A phenylalanine on a strand of the bacterial peptide methionine sulfoxide reductase MsrB marks the site considered here. The starting nanobody lays its CDR3 loop against that ring, while CDR2 meets acidic residues nearby.

Target sequence: MATSSGGSSEGAAPQCPLPLSDEELKKRLTAEQYQVTREGGTERPFANAYWNNKQPGLYVDVITGEPLFVSTDKFDSRTGWPSFTKPIKPEMVEERTDTGHGMVRTEVRAKGSGSHLGHVFDDGPAPTGQRYCINSAALRFIPWEDLEQAGYGQYRSLFTDTPSAH

Starting nanobody: QVQLVESGGGMVQPGGSLRLSCAASGFPVSPHQMSWVRRAPGKGPEWVSVISYYRGRASYADSVEGRFTISRDNAKNTLYLQMNSLKPEDTALYYCARQRIRGVTTSEDYWGQGTQVTVSS

Computed backbone of the complex, before any changes:
Amino acid sequence: MATSSGGSSEGAAPQCPLPLSDEELKKRLTAEQYQVTREGGTERPFANAYWNNKQPGLYVDVITGEPLFVSTDKFDSRTGWPSFTKPIKPEMVEERTDTGHGMVRTEVRAKGSGSHLGHVFDDGPAPTGQRYCINSAALRFIPWEDLEQAGYGQYRSLFTDTPSAH
Amino acid sequence: QVQLVESGGGMVQPGGSLRLSCAASGFPVSPHQMSWVRRAPGKGPEWVSVISYYRGRASYADSVEGRFTISRDNAKNTLYLQMNSLKPEDTALYYCARQRIRGVTTSEDYWGQGTQVTVSS
Repeated sequence: MATSSGGSSEGAAPQCPLPLSDEELKKRLTAEQYQVTREGGTERPFANAYWNNKQPGLYVDVITGEPLFVSTDKFDSRTGWPSFTKPIKPEMVEERTDTGHGMVRTEVRAKGSGSHLGHVFDDGPAPTGQRYCINSAALRFIPWEDLEQAGYGQYRSLFTDTPSAH
Repeated sequence: QVQLVESGGGMVQPGGSLRLSCAASGFPVSPHQMSWVRRAPGKGPEWVSVISYYRGRASYADSVEGRFTISRDNAKNTLYLQMNSLKPEDTALYYCARQRIRGVTTSEDYWGQGTQVTVSS
């Protein structure tokens, strides 16, 4: 408890009460979900849950349920993984330099869970120019029609074409 | 003909600064990812910095973060590396490179000849 410097907080400790223990995560996640989110694996292209999903809806963190991406930002990149032009909010993801496999890429992680999501590239469409290439195993899809009953009703406004209907 | 020409290297004392330039010809630096890589004496290549096309997003190796700044001037088709608070460990031959993106992989498809940076008292 006795910190060596000021600014440490006992009552405002960083909110990192997740993740669950490694054993609990292995019980809750499929082997592929665990391999991707915790060990940085990459799914096979064209053989993952959401690469060709065109339904309107929300993509949430498979571990925490935090919304990360929305279908209106999704596009067909022809790479075989789900691709988005941006996260819902930039602060929900963290970008890190990844020098693995003899390459320099930008890894994308979920800030809340610490999970590996995928990588971001600059070959995406306007206006962002970005392609968030995300593993389906890091996500859970909630169709638009299920948002309210799933507890995500506040996110239905992400799907209106009418500017606030006013 | 694609060409990258680095310049701005030299000798400098510890704590000093240098700005490296990389003049590109035969292609526009936008929309490409561009990087700086260095090779210290007796060592293999070490990635230093990369700048993405959109919004100039920049990333740095831990060893240089906070001291080096990568930038580009698209009108002059030139990439820069501002190096501040230089240390003897920064002594190296510095190269700029163009990166190629294919799906989820990247590689350097063109390199310059390099410019020498020497930091010594």

All structures and binding effects described here are computed, not measured. Residues are numbered sequentially along each chain, without an antibody numbering scheme. Each variant is compared with the reference, the best design up to that point.

## Gln33Arg

Q: What does Gln33Arg do in the binder's CDR1?

A: The variant ranks worse and is set aside. Gln33 only grazes target Asp122, and arginine yields no reliable pose. A nearby acid is apparently not enough to make a long, positive side chain fit.

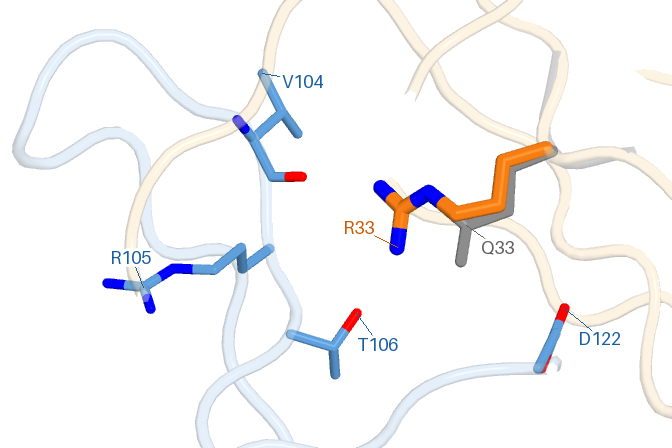
Gln33Arg is laid onto the reference pose, with the old side chain gray, the new one orange, and target Val104, Arg105, Thr106 and Asp122 blue. In every panel, a dashed line is a polar contact in that particular model; the text goes by what most predictions agree on, which may be fewer bonds.

## Thr106Trp

Q: How does Thr106Trp fare in CDR3?

A: Computed binding goes down, so threonine stays. Binder Thr106 hydrogen-bonds to the backbone of target Val104 and rests against target Phe121. The variant cannot be placed with confidence, perhaps because the indole needs too much room.

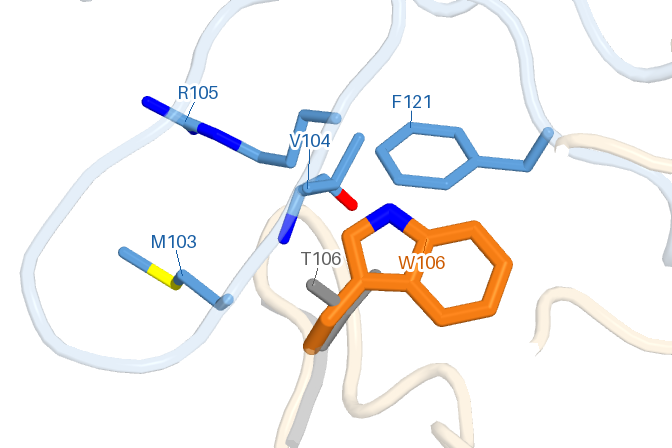
Thr106Trp is shown with target Met103, Val104, Arg105 and Phe121.

## Thr105Ser

Q: What follows from the neighboring CDR3 change, Thr105Ser?

A: The modelled interaction gets weaker, and the change is dropped. Thr105 lies against target Met103, whereas the serine variant has an uncertain pose. Serine keeps the hydroxyl but lacks the methyl group, which may supply useful nonpolar contact with methionine.

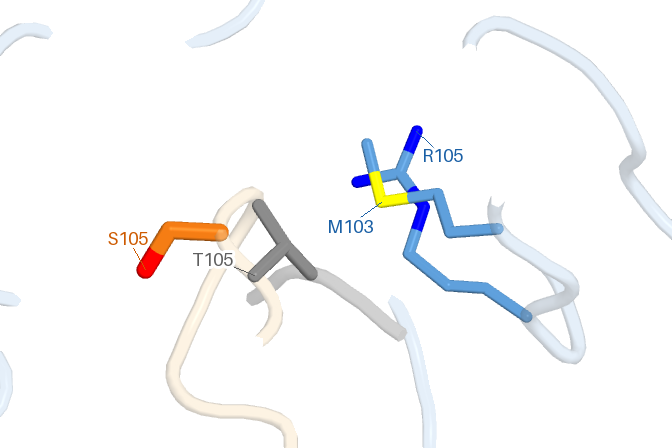
Thr105Ser appears beside target Met103 and Arg105.

## Gln33Tyr

Q: How does Gln33Tyr in CDR1 compare with the reference?

A: It is predicted to bind more weakly. Glutamine's faint contact with target Asp122 gives way to no dependable arrangement. Since arginine also loses here, larger side chains may be hard to accommodate, and Gln33 remains.

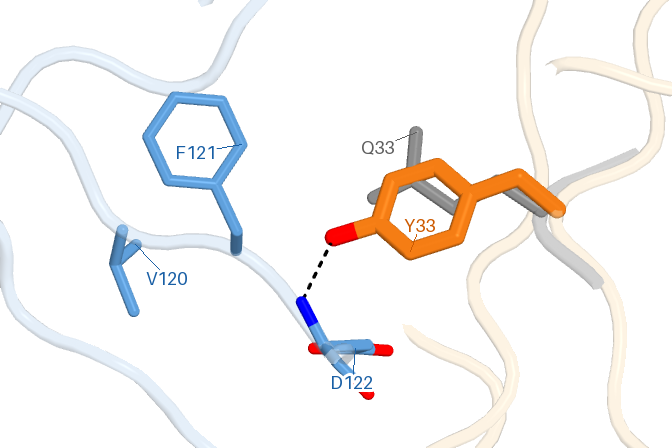
Gln33Tyr is drawn with target Val120, Phe121 and Asp122.

## Ser59Phe

Q: What is the effect of Ser59Phe in CDR2?

A: This change is predicted to destabilize the complex and is not kept. Ser59 sits against Thr97 on a target strand. A phenyl ring might crowd that close approach, though the variant's pose is too uncertain to tell.

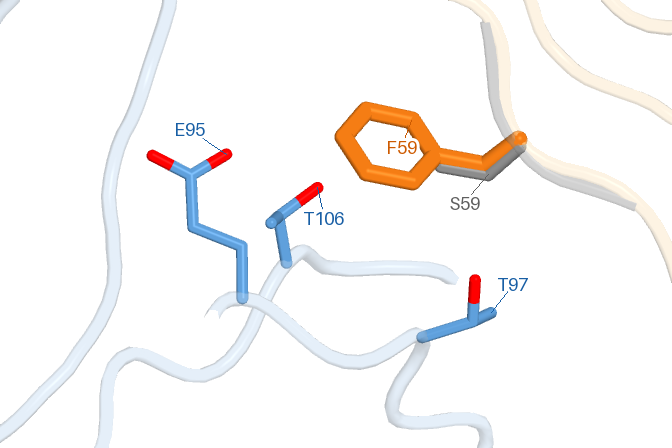
Ser59Phe is overlaid on the reference pose near target Glu95, Thr97 and Thr106.

## Arg57Tyr

Q: Where does Arg57Tyr, also in CDR2, rank?

A: It ranks worse, leaving the starting design as the reference. Arg57 forms a salt bridge with target Glu95, and no trustworthy pose emerges with tyrosine. Losing the charge pair is a likely cause.

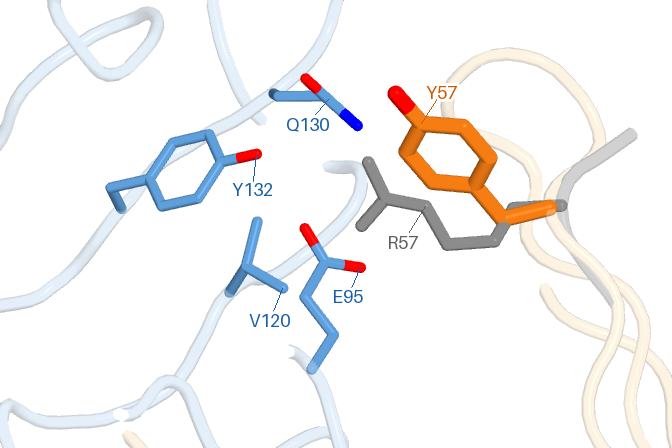
Arg57Tyr is laid onto the reference pose beside target Glu95, Val120, Gln130 and Tyr132.

## Ser52Arg

Q: What happens with Ser52Arg in CDR2?

A: Computed binding goes up, and this variant becomes the reference. Serine hydrogen-bonds to target Asp122. Arginine lies against that aspartate and forms salt bridges with both it and target Glu95. Its long reach and broad, charged tip appear well suited to spanning these acids.

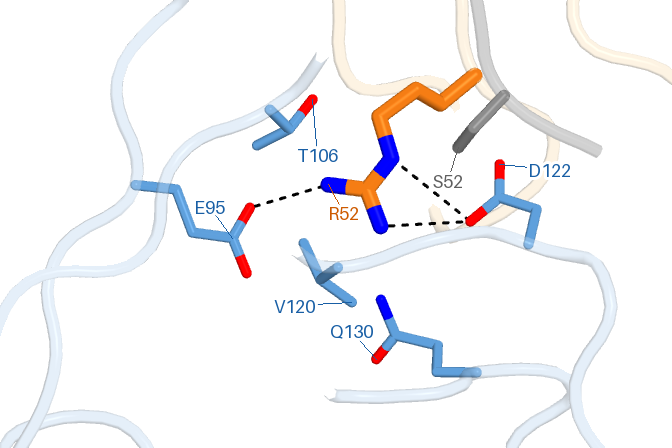
Ser52Arg is shown among target Glu95, Thr106, Val120, Asp122 and Gln130.

## Gly103Trp

Q: How does the complex respond to Gly103Trp in CDR3?

A: The modelled interaction gets far weaker, so glycine is retained. Gly103 makes a backbone hydrogen bond to target Arg131, while the tryptophan variant has no convincing placement. The loop may need glycine's small size or backbone freedom to come this close.

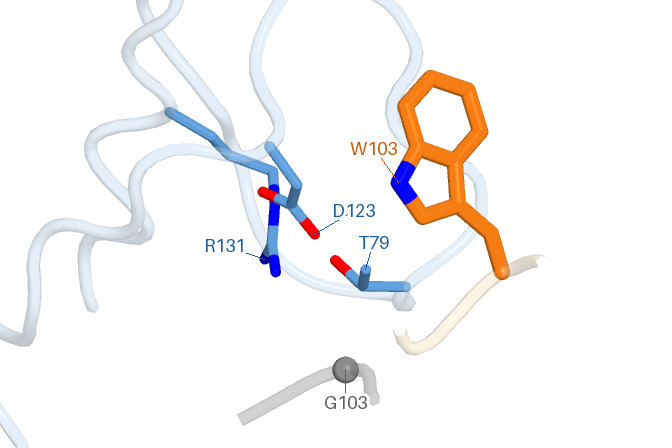
Gly103Trp is superimposed on the reference pose near target Thr79, Asp123 and Arg131.

## Thr106Val

Q: What does Thr106Val do in CDR3?

A: It is predicted to stabilize the complex and is carried forward with Arg52. Valine gives up threonine's hydrogen bond to the backbone of target Val104, keeps the contact with target Phe121 and adds one with target Arg105. Replacing a hydroxyl with a methyl preserves the branched shape, and the added nonpolar contact seems to outweigh the lost bond.

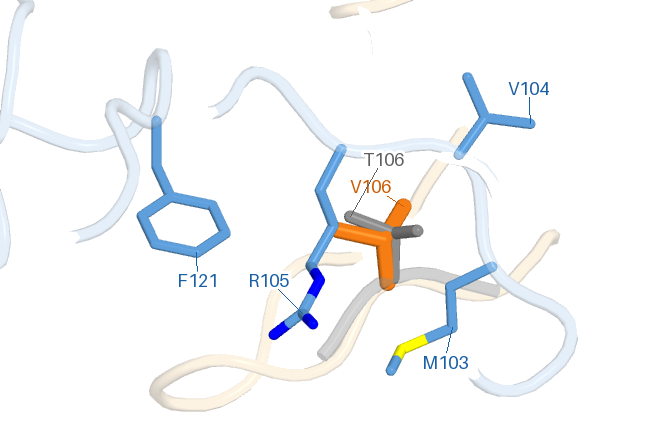
Thr106Val appears with target Met103, Val104, Arg105 and Phe121.

## Tyr53Arg

Q: How does Tyr53Arg fare in CDR2?

A: The variant is predicted to bind far more tightly and becomes the reference. Both residues lean on target Asp122 and make a backbone hydrogen bond to it, so the contacts do not explain the gain. One possibility is that the aromatic ring suits this position poorly.

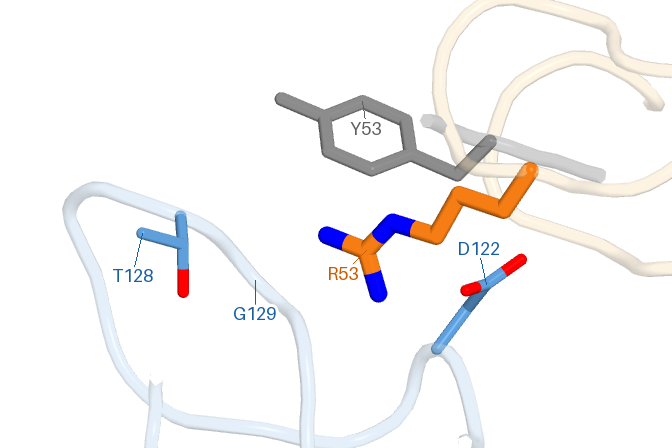
Tyr53Arg is drawn beside target Asp122, Thr128 and Gly129.

## Ile101Lys

Q: What comes of Ile101Lys in CDR3?

A: Computed binding goes down sharply, and isoleucine stays. Ile101 presses against target Phe121, but lysine leaves the pose unresolved. A flexible, charged side chain is probably a poor substitute for a branched hydrocarbon against this ring.

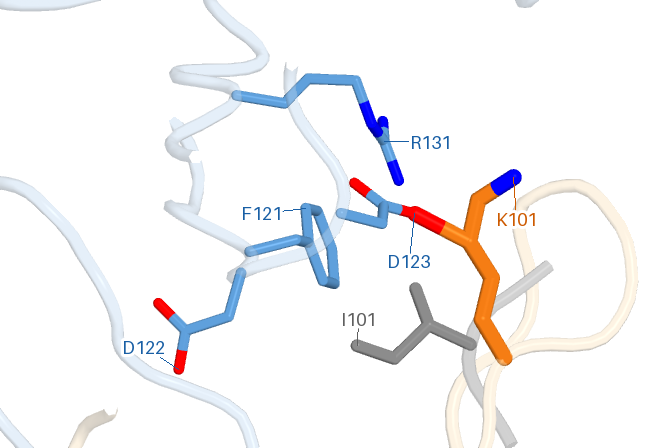
Ile101Lys is shown with target Phe121, Asp122, Asp123 and Arg131.

## Arg53Thr

Q: Where does Arg53Thr in CDR2 stand against the reference?

A: It ranks about the same, and the reference keeps Arg53. Threonine no longer rests against target Asp122 but preserves the backbone hydrogen bond. This suggests that the earlier gain owes more to removing tyrosine than to adding positive charge.

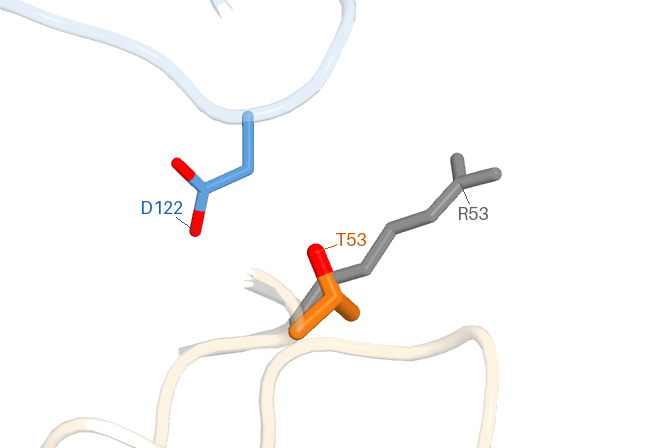
Arg53Thr appears next to target Asp122.

## Arg52Lys

Q: What is the effect of Arg52Lys in CDR2?

A: The variant is predicted to bind more weakly and is not adopted. Lysine still touches target Asp122, and it hydrogen-bonds to target Thr106, which arginine lies against. However, the salt bridges to target Glu95 and Asp122 disappear. Charge alone seems insufficient, perhaps because lysine's compact amino group cannot span the acids as a guanidinium group does.

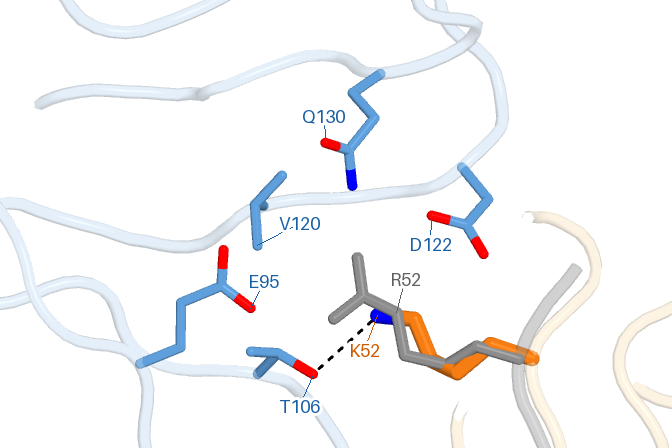
Arg52Lys is drawn among target Glu95, Thr106, Val120, Asp122 and Gln130.

## Arg52Asn

Q: How does Arg52Asn compare at the same position?

A: It ranks far worse, so Arg52 remains. Short, neutral asparagine keeps contact with target Asp122 but loses the salt bridges and the contact with target Thr106. Elsewhere, binder Val50 parts from target Val104. Binder Tyr54 loses its backbone hydrogen bond to target Asp122 and shifts from target Gln130 to Gly129. Arginine may therefore also help seat the surrounding loop.

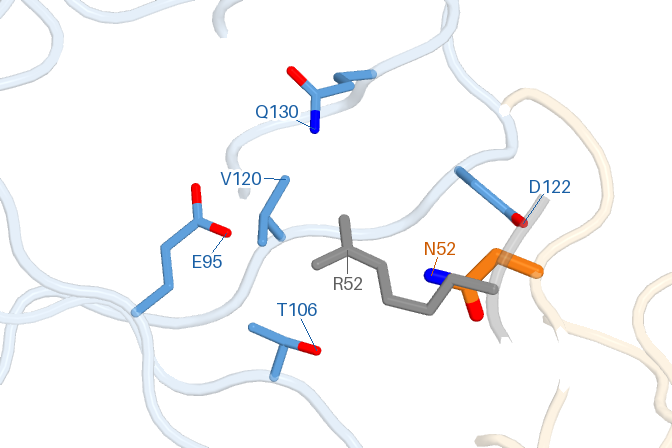
Arg52Asn is shown with target Glu95, Thr106, Val120, Asp122 and Gln130.

## Val106Leu

Q: What happens with Val106Leu in CDR3?

A: The modelled interaction gets much weaker, and valine is kept. Both side chains touch target Arg105 and Phe121, so the contacts leave the loss unexplained. Together with the threonine and tryptophan results, it suggests a tight space suited to a small side chain that branches close to the backbone.

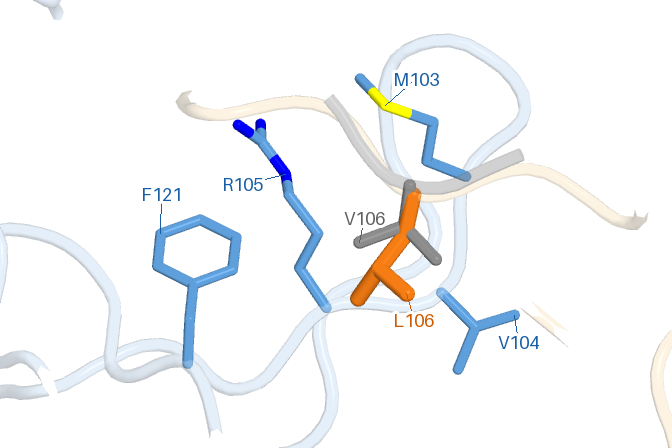
Val106Leu appears beside target Met103, Val104, Arg105 and Phe121.

## The resulting design

The best design overall combines Ser52Arg, Tyr53Arg and Thr106Val. It ranks far better than the start, and its interface is predicted with confidence.

Final nanobody: QVQLVESGGGMVQPGGSLRLSCAASGFPVSPHQMSWVRRAPGKGPEWVSVIRRYRGRASYADSVEGRFTISRDNAKNTLYLQMNSLKPEDTALYYCARQRIRGVTVSEDYWGQGTQVTVSS

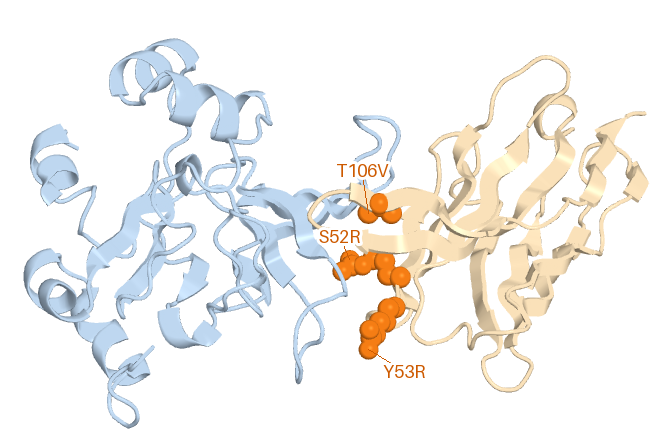
The whole final complex shows the target in pale blue and the binder in pale orange, with side chains that differ from the start as orange spheres.

## What this target wants

In CDR2, the predictions favor arginine at binder position 52, bridging target Glu95 and Asp122, and at position 57, pairing with Glu95. Positions 53 and 54 make backbone hydrogen bonds to target Asp122, and arginine or threonine serves about equally at 53. At 59, small serine is preferred over phenylalanine beside target Thr97.

In CDR3, they favor nonpolar side chains around target Phe121, with isoleucine at 101 and compact valine at 106. Glycine suits position 103 beside target Arg131, and threonine suits 105 against target Met103. Binder Val104 also meets target Trp81 and Phe121, while binder Trp47 and Val50 cover target Val104, although no variant tests these positions.

The predictions argue against larger side chains at binder positions 33, 59, 103 and 106, tyrosine at 53 or 57, lysine at 101 and serine at 105. They also disfavor giving up Arg52, even for a lysine of the same charge.